Designing a minibinder against an ArsR family regulator

The target is an ArsR family DNA-binding transcriptional regulator from Jiangella alkaliphila.

Target sequence: MYRHGMTLTATISHAEAVTRLGRALADETRTQILLALREAPAIPSDLADALGVSRQVMSNQLACLRGCDLVAAVREGRHTWYRLSDDHIAHALDELLRVTLFVDPGCCSTEGCTCS

Starting binder sequence: GERRRLFRRKARLARRFAREHPRFRPIGLRLAALADAIADRYELIEDDSDAGFFASGGGALYFMLQFAAQDAYDLYPDDPVLDDFLEEFLRDIQ

Predicted starting complex, target first:
Amino acid sequence: MYRHGMTLTATISHAEAVTRLGRALADETRTQILLALREAPAIPSDLADALGVSRQVMSNQLACLRGCDLVAAVREGRHTWYRLSDDHIAHALDELLRVTLFVDPGCCSTEGCTCS
Amino acid sequence: GERRRLFRRKARLARRFAREHPRFRPIGLRLAALADAIADRYELIEDDSDAGFFASGGGALYFMLQFAAQDAYDLYPDDPVLDDFLEEFLRDIQ
Repeated sequence: MYRHGMTLTATISHAEAVTRLGRALADETRTQILLALREAPAIPSDLADALGVSRQVMSNQLACLRGCDLVAAVREGRHTWYRLSDDHIAHALDELLRVTLFVDPGCCSTEGCTCS
Repeated sequence: GERRRLFRRKARLARRFAREHPRFRPIGLRLAALADAIADRYELIEDDSDAGFFASGGGALYFMLQFAAQDAYDLYPDDPVLDDFLEEFLRDIQ
């Protein structure tokens, strides 16, 4: 039933969901975190060190990603590891990276994005 | 709600640990303060969901608590007294 007939309401819900992902990706640090976790699970201190950001910045960005359900915690021993919540997130990042080969570098830059 | 009370219990646990083990006093007091700050944040929200808490600014406090606990593990890497405390302190707050 729902497999073959997407309602208008379902179509609007998908746009909202994709927009939320877009907002999560609109911060360079959050995107760097997601790309790092696409490679392997990591602990927050290693992420902060690798990206050269403060613990406060990392705490804020991980809180955002956790609140969006894009990352999940796994405790093993004395460490709490973070990973992408779902393999589809990793696959979506893969496809987005492929798309960047076709995007004009000036399009939607933070300096002058008008999308007009 | 239930999460607020959990973090109040963790704060009391950490303060007791600081009193009973003077060499760990700075660790215990810091963890207690962070746990109370998290409980204060839960008191301000009516939605105990992870999404509500993490969006409320409580998420930053939660990760600062995780950093503080990891620092303690790193500073005393094979201390069974500290390990037993941290195991109990971190239980159920993931």

All structures and binding effects described here are predicted by computation, not measured.

Problem: With the starting binder as the parent, what does p.Asp50Tyr + p.Gln70His + p.Asp78Tyr do?

Solution: The variant ranks far worse and cannot be placed reliably on the target. In the parent, Asp50 in helix 3 forms a salt bridge with target Arg66, Gln70 in helix 4 hydrogen-bonds to target His79, and loop residue Asp78 grazes target Arg78. Removing negative charges near arginines plausibly hurts, though no single mutation can be blamed.

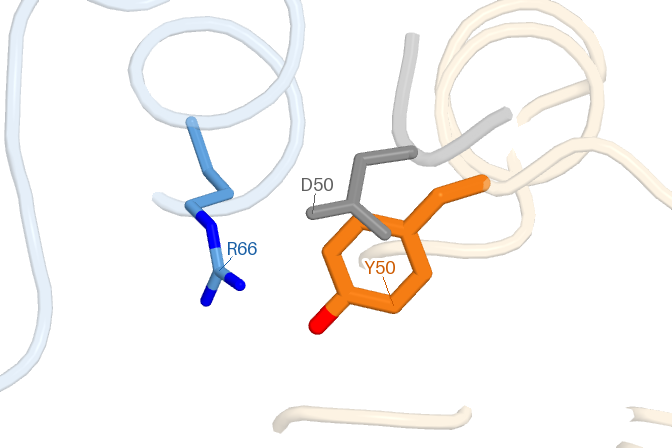
Binder p.Asp50Tyr, overlaid on the parent's pose near target Arg66, with the old side chain gray, the new one orange and the target blue. The close-ups each come from a single predicted structure, whose polar contacts are dashed; only those that persist from model to model count as bonds in the text.

Problem: How does the binder respond when p.Phe54Leu + p.Phe67Leu replaces aromatic rings in helices 3 and 4?

Solution: It is predicted to bind much more weakly, with no dependable pose. The parent's Phe54 rests against target Ala63, Arg66 and Gly67, while its Phe67 covers target Pro44, Ser45, Arg55 and Met58. Leucine is still hydrophobic but probably fills these surfaces less well.

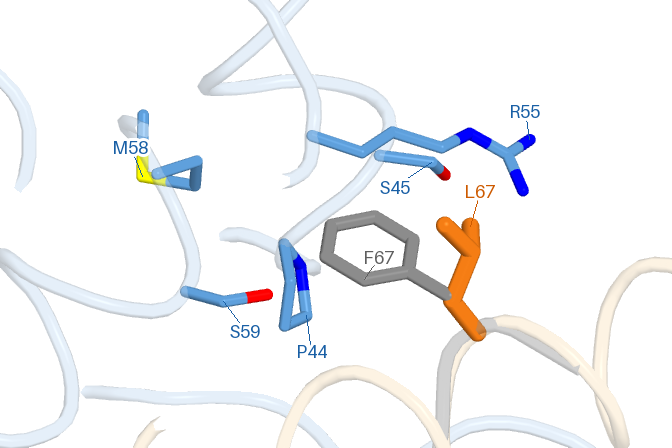
Binder p.Phe67Leu, overlaid on the parent's pose, with target Pro44, Ser45, Arg55, Met58 and Ser59.

Problem: What follows from p.Phe67Val + p.Gln70Glu + p.Asp78Tyr?

Solution: This design ranks worse, and its placement is uncertain. Valine likely falls short of the target patch around Pro44 and Met58, and glutamate lacks the hydrogen-bond donor of binder Gln70, which may matter to target His79.

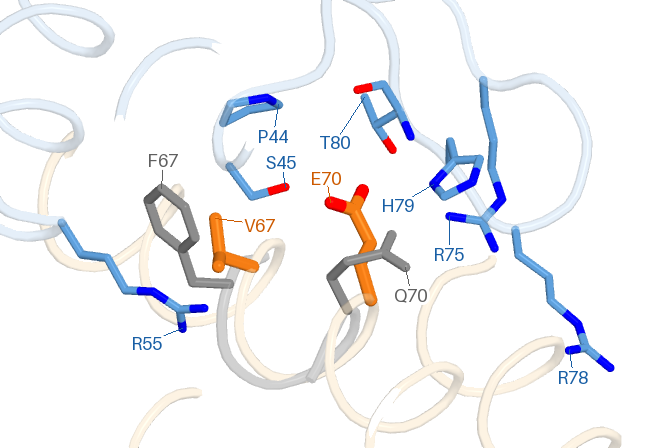
Binder p.Phe67Val + p.Gln70Glu, overlaid on the parent's pose, with target Pro44, Ser45, Arg55, Arg75, Arg78, His79 and Thr80.

Problem: Both mutations in p.Ala60Trp + p.Tyr73Glu lie in helix 4. What is their effect?

Solution: They are predicted to diminish binding sharply, and no convincing complex emerges. Binder Ala60 lies close to target Gln56, Ser59, Asn60 and Ala63, where tryptophan may not fit. Binder Tyr73 hydrogen-bonds to target Arg75 and leans on target Arg78; glutamate complements their charge but offers no ring.

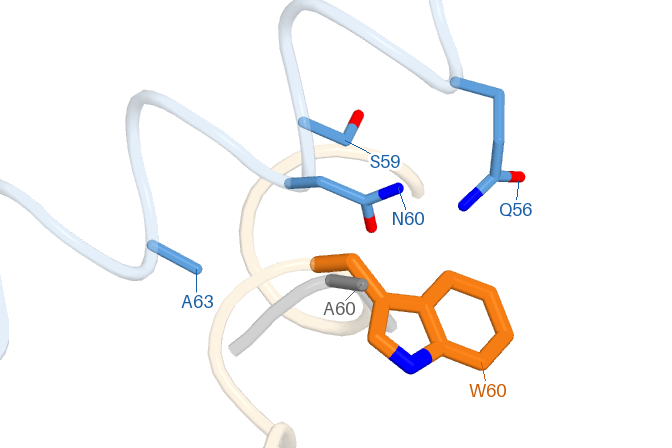
Binder p.Ala60Trp, overlaid on the parent's pose, with target Gln56, Ser59, Asn60 and Ala63.

Problem: What happens when p.Gly59Ile + p.Tyr62Trp enlarges two other helix 4 residues?

Solution: The modelled interface deteriorates greatly, leaving the pose unresolved. The parent's Gly59 only brushes target Ser59 and Ala63, as its Tyr62 does target Arg66 and Tyr82. Light contact need not mean spare room, and the added bulk may hold the helix away.

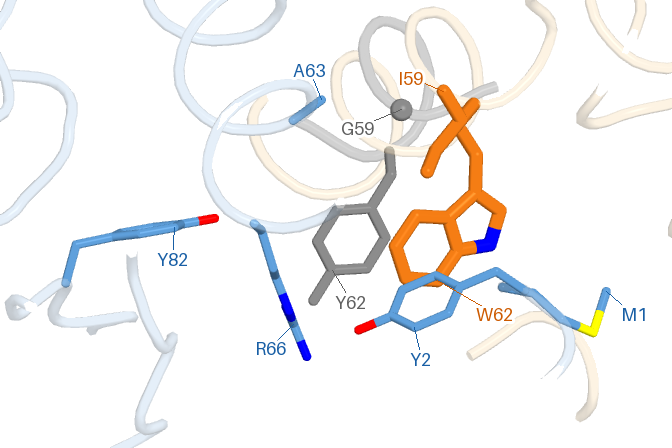
Binder p.Gly59Ile + p.Tyr62Trp with target Met1, Tyr2, Ala63, Arg66 and Tyr82.

Problem: Where does p.Phe54Leu + p.Phe67Leu + p.Leu90Pro rank?

Solution: It ranks far worse than the parent, without a trustworthy pose. Binder Leu90 normally lies against target Arg75, and proline could distort helix 5. However, the two leucine mutations already do badly without it, so the proline's own cost is unknown.

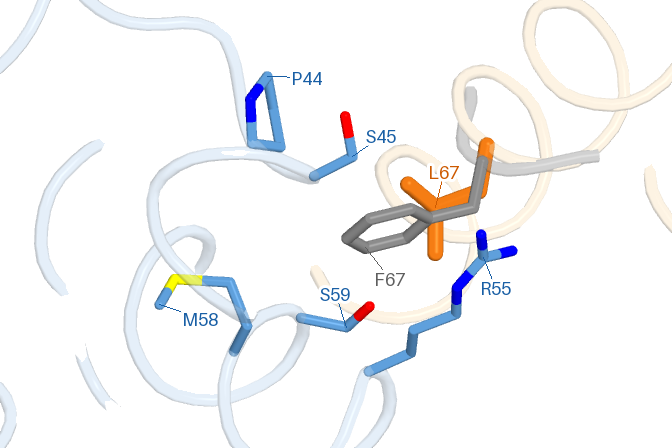
Binder p.Phe67Leu, superimposed on the parent's pose, with target Pro44, Ser45, Arg55, Met58 and Ser59.

Problem: What should we expect of p.Gly59Lys + p.Ala60Leu + p.Leu90Ala?

Solution: The variant is expected to be a much weaker binder, and its position is unclear. Larger residues at binder positions 59 and 60 may crowd the target helix bearing Ser59 and Ala63, while alanine shortens the side chain that meets target Arg75.

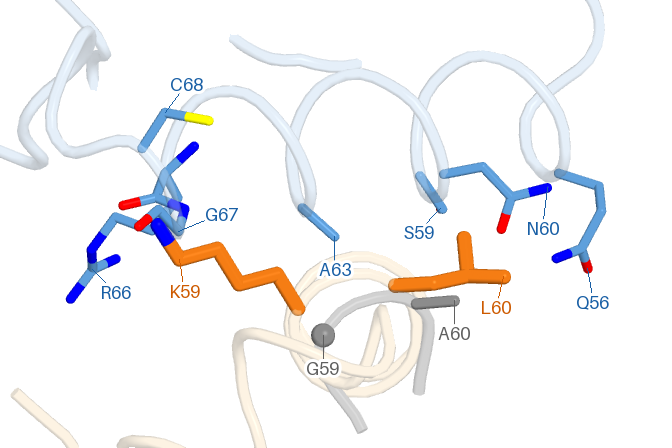
Binder p.Gly59Lys + p.Ala60Leu, overlaid on the parent's pose, with target Gln56, Ser59, Asn60, Ala63, Arg66, Gly67 and Cys68.

Problem: How does p.Ala60Leu + p.Asp71Ser fare?

Solution: Predicted binding is far weaker, again with no reliable arrangement. Serine cannot keep the salt bridge from Asp71, in binder helix 4, to target Arg55. That loss, crowding at binder position 60, or both could be responsible.

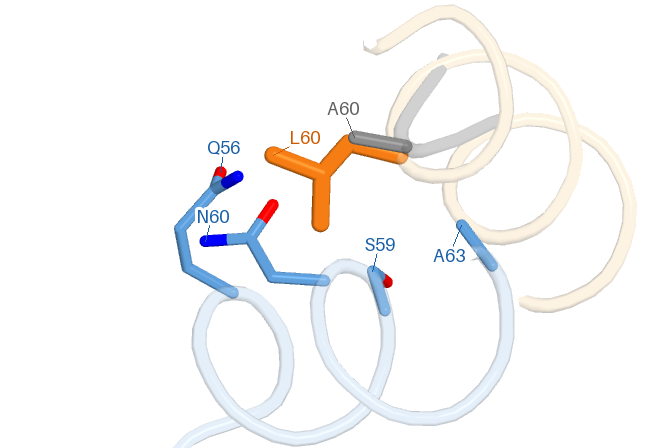
Binder p.Ala60Leu, overlaid on the parent's pose, with target Gln56, Ser59, Asn60 and Ala63.

Problem: What does p.Phe63Ile + p.Gln66Glu, also in helix 4, bring?

Solution: The design is predicted to bind more tightly and becomes the parent. Binder Ile63 still meets target Ser59, Leu62 and Ala63, though it gives up the ring's contacts with target Pro44 and Tyr82. Where binder Gln66 hardly reached target Thr80, Glu66 forms a salt bridge with target Arg66, nestles against target Thr80 and Tyr82, and hydrogen-bonds to the latter.

Elsewhere, binder Ala60 settles onto target Ser59 and Asn60, while binder Asp50 loses its bridge and binder Gln94 leaves target Arg75. The glutamate's polar network is a plausible source of the gain, but neither mutation is tested alone.

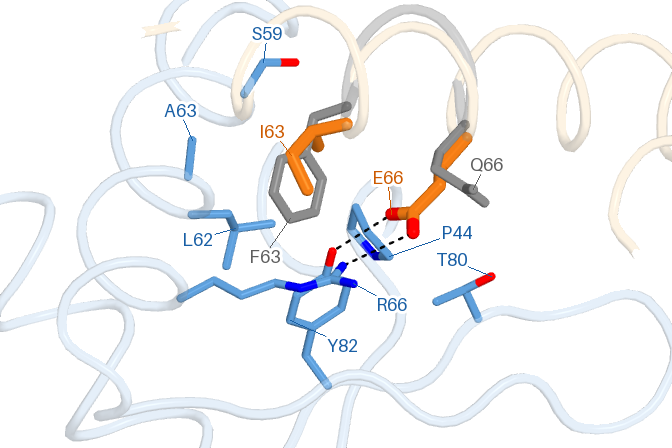
Binder p.Phe63Ile + p.Gln66Glu with target Pro44, Ser59, Leu62, Ala63, Arg66, Thr80 and Tyr82.

Problem: On this new parent, what comes of p.Phe67Leu + p.Gln94Asp?

Solution: The modelled interface deteriorates. Binder Leu67 retains target Pro44, Ser45 and Arg55 but misses Met58. At the binder's C terminus, Gln94 hydrogen-bonds to the backbone of target Ala73, whereas Asp94 merely skims target Arg75. Both replacements appear to lack reach.

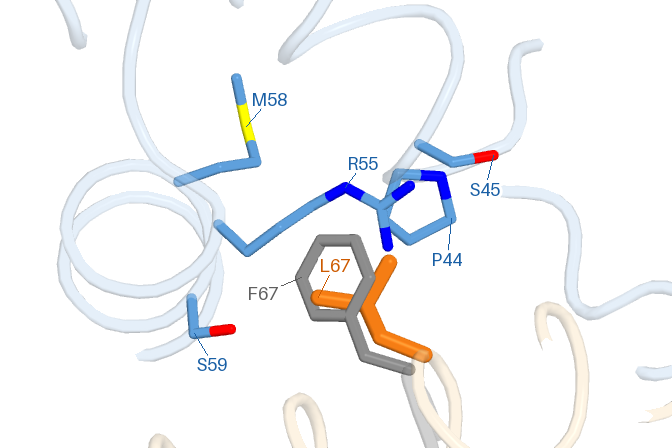
Binder p.Phe67Leu with target Pro44, Ser45, Arg55, Met58 and Ser59.

Problem: Two charges are reversed in p.Arg30Glu + p.Asp78Arg + p.Glu87Asp. What is the result?

Solution: The ranking is about the same, and the parent stays. Binder positions 30 and 87, in helices 2 and 5, have no lasting target contact before or after. Binder position 78 loses only a glancing touch with target Arg78, which apparently matters little.

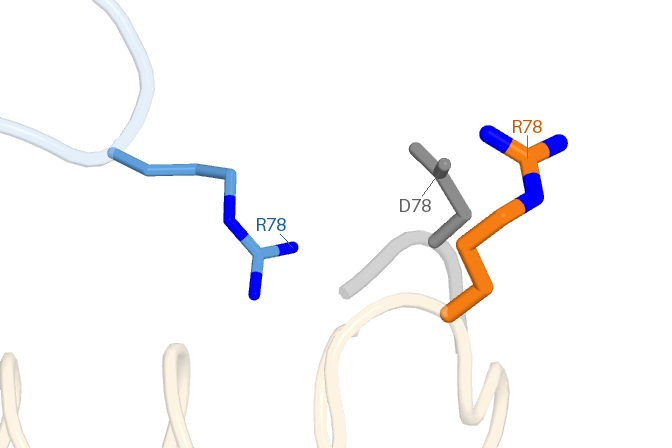
Binder p.Asp78Arg with target Arg78.

Problem: How does p.Arg4Ala + p.Arg30Glu + p.Tyr62Ile compare with the parent?

Solution: It ranks better, and all three mutations carry forward. Binder positions 4, in helix 1, and 30 remain off the interface. Binder Tyr62 lay against target Arg66, which Ile62 scarcely reaches, and binder Tyr73 gains a backbone hydrogen bond with target Arg78. These contacts do not clearly explain the gain, although a less positive binder may suit this arginine-rich site.

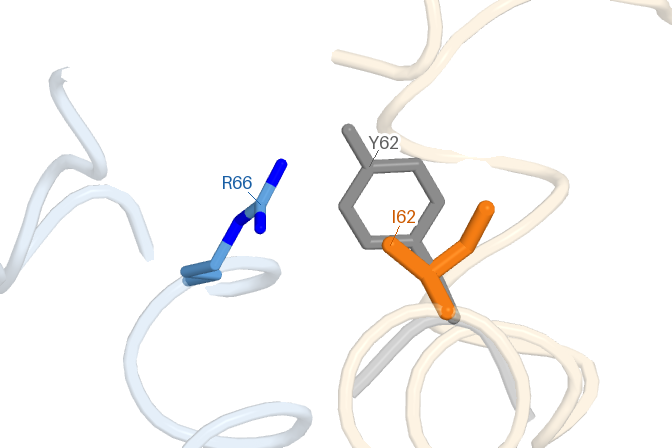
Binder p.Tyr62Ile with target Arg66.

Problem: What is the effect of p.Met64Ile + p.Phe67His + p.Asp83Arg?

Solution: This combination is predicted to diminish binding greatly and yields no credible pose. In the parent, Met64 in helix 4 touches target Ser59, and Asp83 in helix 5 forms a salt bridge with target Arg78. An arginine there would likely repel that partner, while histidine makes binder position 67 smaller and more polar.

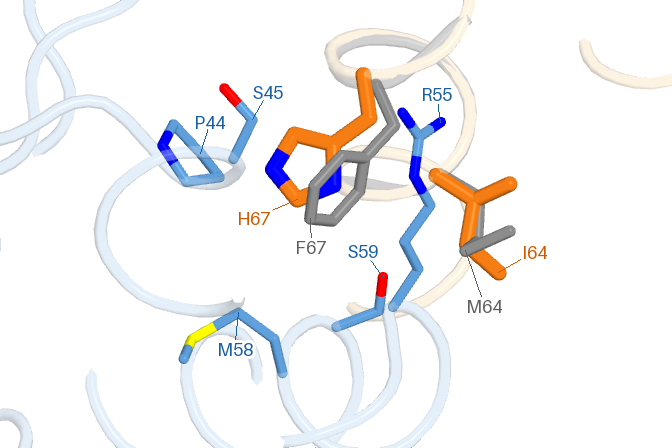
Binder p.Met64Ile + p.Phe67His, overlaid on the parent's pose, with target Pro44, Ser45, Arg55, Met58 and Ser59.

Problem: What happens when p.Ala60Asp + p.Phe67Glu + p.Tyr76Ser adds negative charge?

Solution: A far weaker binder is expected, with its placement in doubt. The parent's Ala60 sits against target Ser59 and its Phe67 against the target patch containing Met58, so both new charges may be costly to bury. Binder loop residue Tyr76 has a backbone hydrogen bond with target Arg78, whose fate is unknown.

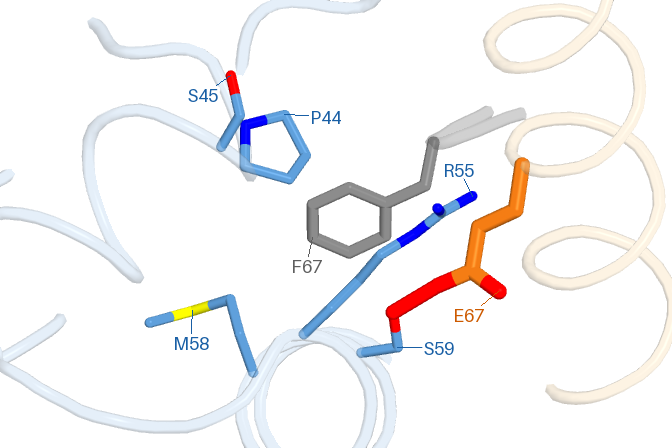
Binder p.Phe67Glu with target Pro44, Ser45, Arg55, Met58 and Ser59.

Problem: What if p.Ile63Phe + p.Glu66Gln restores two starting residues?

Solution: Predicted binding is essentially unchanged, so the parent keeps Ile63 and Glu66. Binder Gln66 loses the salt bridge to target Arg66 but still touches target Thr80 and hydrogen-bonds to target Tyr82. Meanwhile, binder Phe63 spreads onto target Pro44, Arg66 and Tyr82, and binder Asp50 recovers its bridge. These exchanges may cancel, suggesting that the pair's earlier advantage depends on the surrounding sequence.

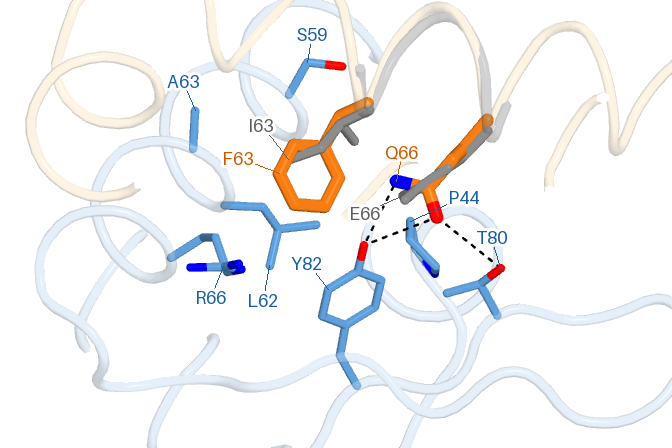
Binder p.Ile63Phe + p.Glu66Gln with target Pro44, Ser59, Leu62, Ala63, Arg66, Thr80 and Tyr82.

Problem: This round brings p.Phe53Leu + p.Met64Gln. How does it turn out?

Solution: The pair is predicted to boost binding and joins the parent. Binder position 53, in helix 3, has no persistent target contact either way, and binder Gln64 only brushes target Ser59, where methionine rested. The benefit may be indirect: binder Asp50 regains its salt bridge with target Arg66, and binder Gln94 its hydrogen bond to the backbone of target Ala73.

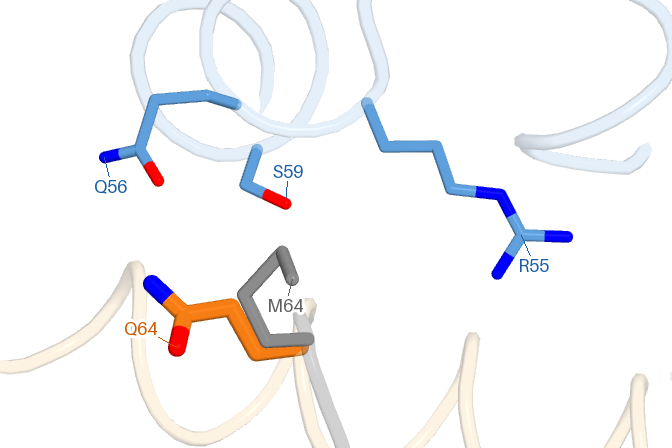
Binder p.Met64Gln with target Arg55, Gln56 and Ser59.

Problem: What does p.Gly57Pro + p.Gln64Tyr do?

Solution: The variant is predicted to bind more weakly. Binder Tyr64 gains packing against target Gln56 and Ser59, but the bonds just recovered by binder Asp50 and Gln94 disappear. Binder position 57 stays clear of the target, though proline may restrict its loop. More local contact does not guarantee a better interface.

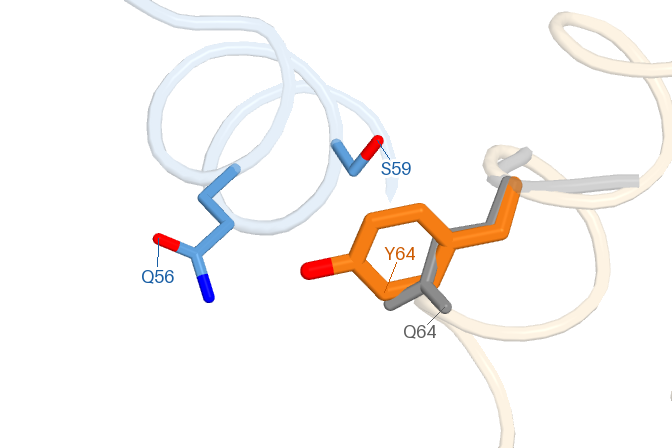
Binder p.Gln64Tyr with target Gln56 and Ser59.

Problem: How does the design respond to p.Phe54Leu + p.Pro77Leu + p.Leu90Glu?

Solution: It ranks far worse. Binder Leu54 keeps target Ala63 and Gly67 but trades Arg66 for Cys64. Binder loop position 77 loses its backbone hydrogen bond with target Arg78, and binder Gln94 switches from target Ala73 to Arg66. Target Arg75 gains a salt bridge from binder Glu90 and a hydrogen bond from binder Tyr73, yet these apparently cannot offset the lost packing and backbone bonds.

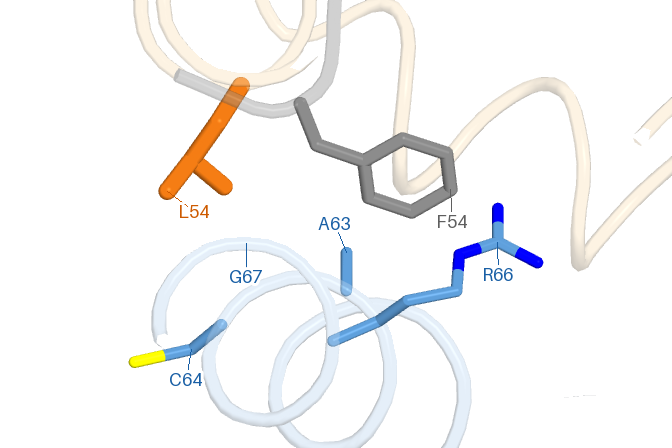
Binder p.Phe54Leu with target Ala63, Cys64, Arg66 and Gly67.

The best design overall is p.Arg4Ala + p.Arg30Glu + p.Phe53Leu + p.Tyr62Ile + p.Phe63Ile + p.Met64Gln + p.Gln66Glu. It ranks far better than the start, and its interface is predicted with confidence.

Final binder sequence: GERARLFRRKARLARRFAREHPRFRPIGLELAALADAIADRYELIEDDSDAGLFASGGGALIIQLEFAAQDAYDLYPDDPVLDDFLEEFLRDIQ

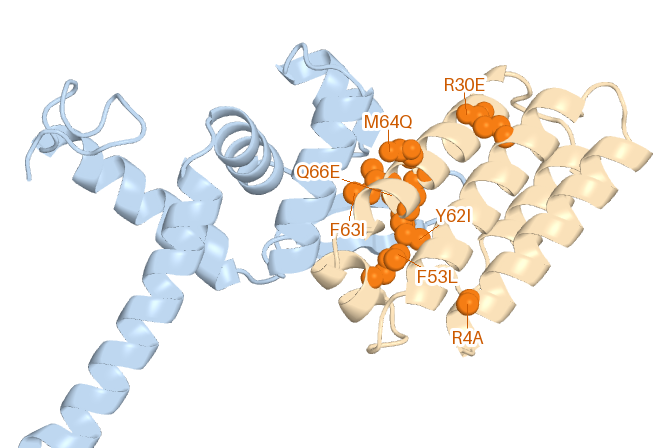
The final complex, with the target pale blue, the binder pale orange and side chains that differ from the start as orange spheres.

What does this target want from a binder? The predictions favor a hydrophobic center, with phenylalanine at binder positions 54 and 67 and either isoleucine or phenylalanine at 63. They favor small residues at binder positions 59 and 60, beside the target helix.

Around that center, the preferred design pairs acids with arginines: binder Asp50 and Glu66 with target Arg66, binder Asp71 with target Arg55, and binder Asp83 with target Arg78. Glutamine can also serve at binder position 66 alongside Phe63. The binder's Tyr73 and Leu90 lie against target arginines, while its Gln70, Pro77 and Gln94 take part in hydrogen bonds. Light contact suffices at binder positions 62 and 64.

Because the mutations come in groups, these individual preferences remain inferences. With that caution, the predictions argue against enlarging binder positions 59 and 60, shrinking the rings at 54 and 67, putting charge at 60 or 67, and removing the acids at 50, 71 and 83.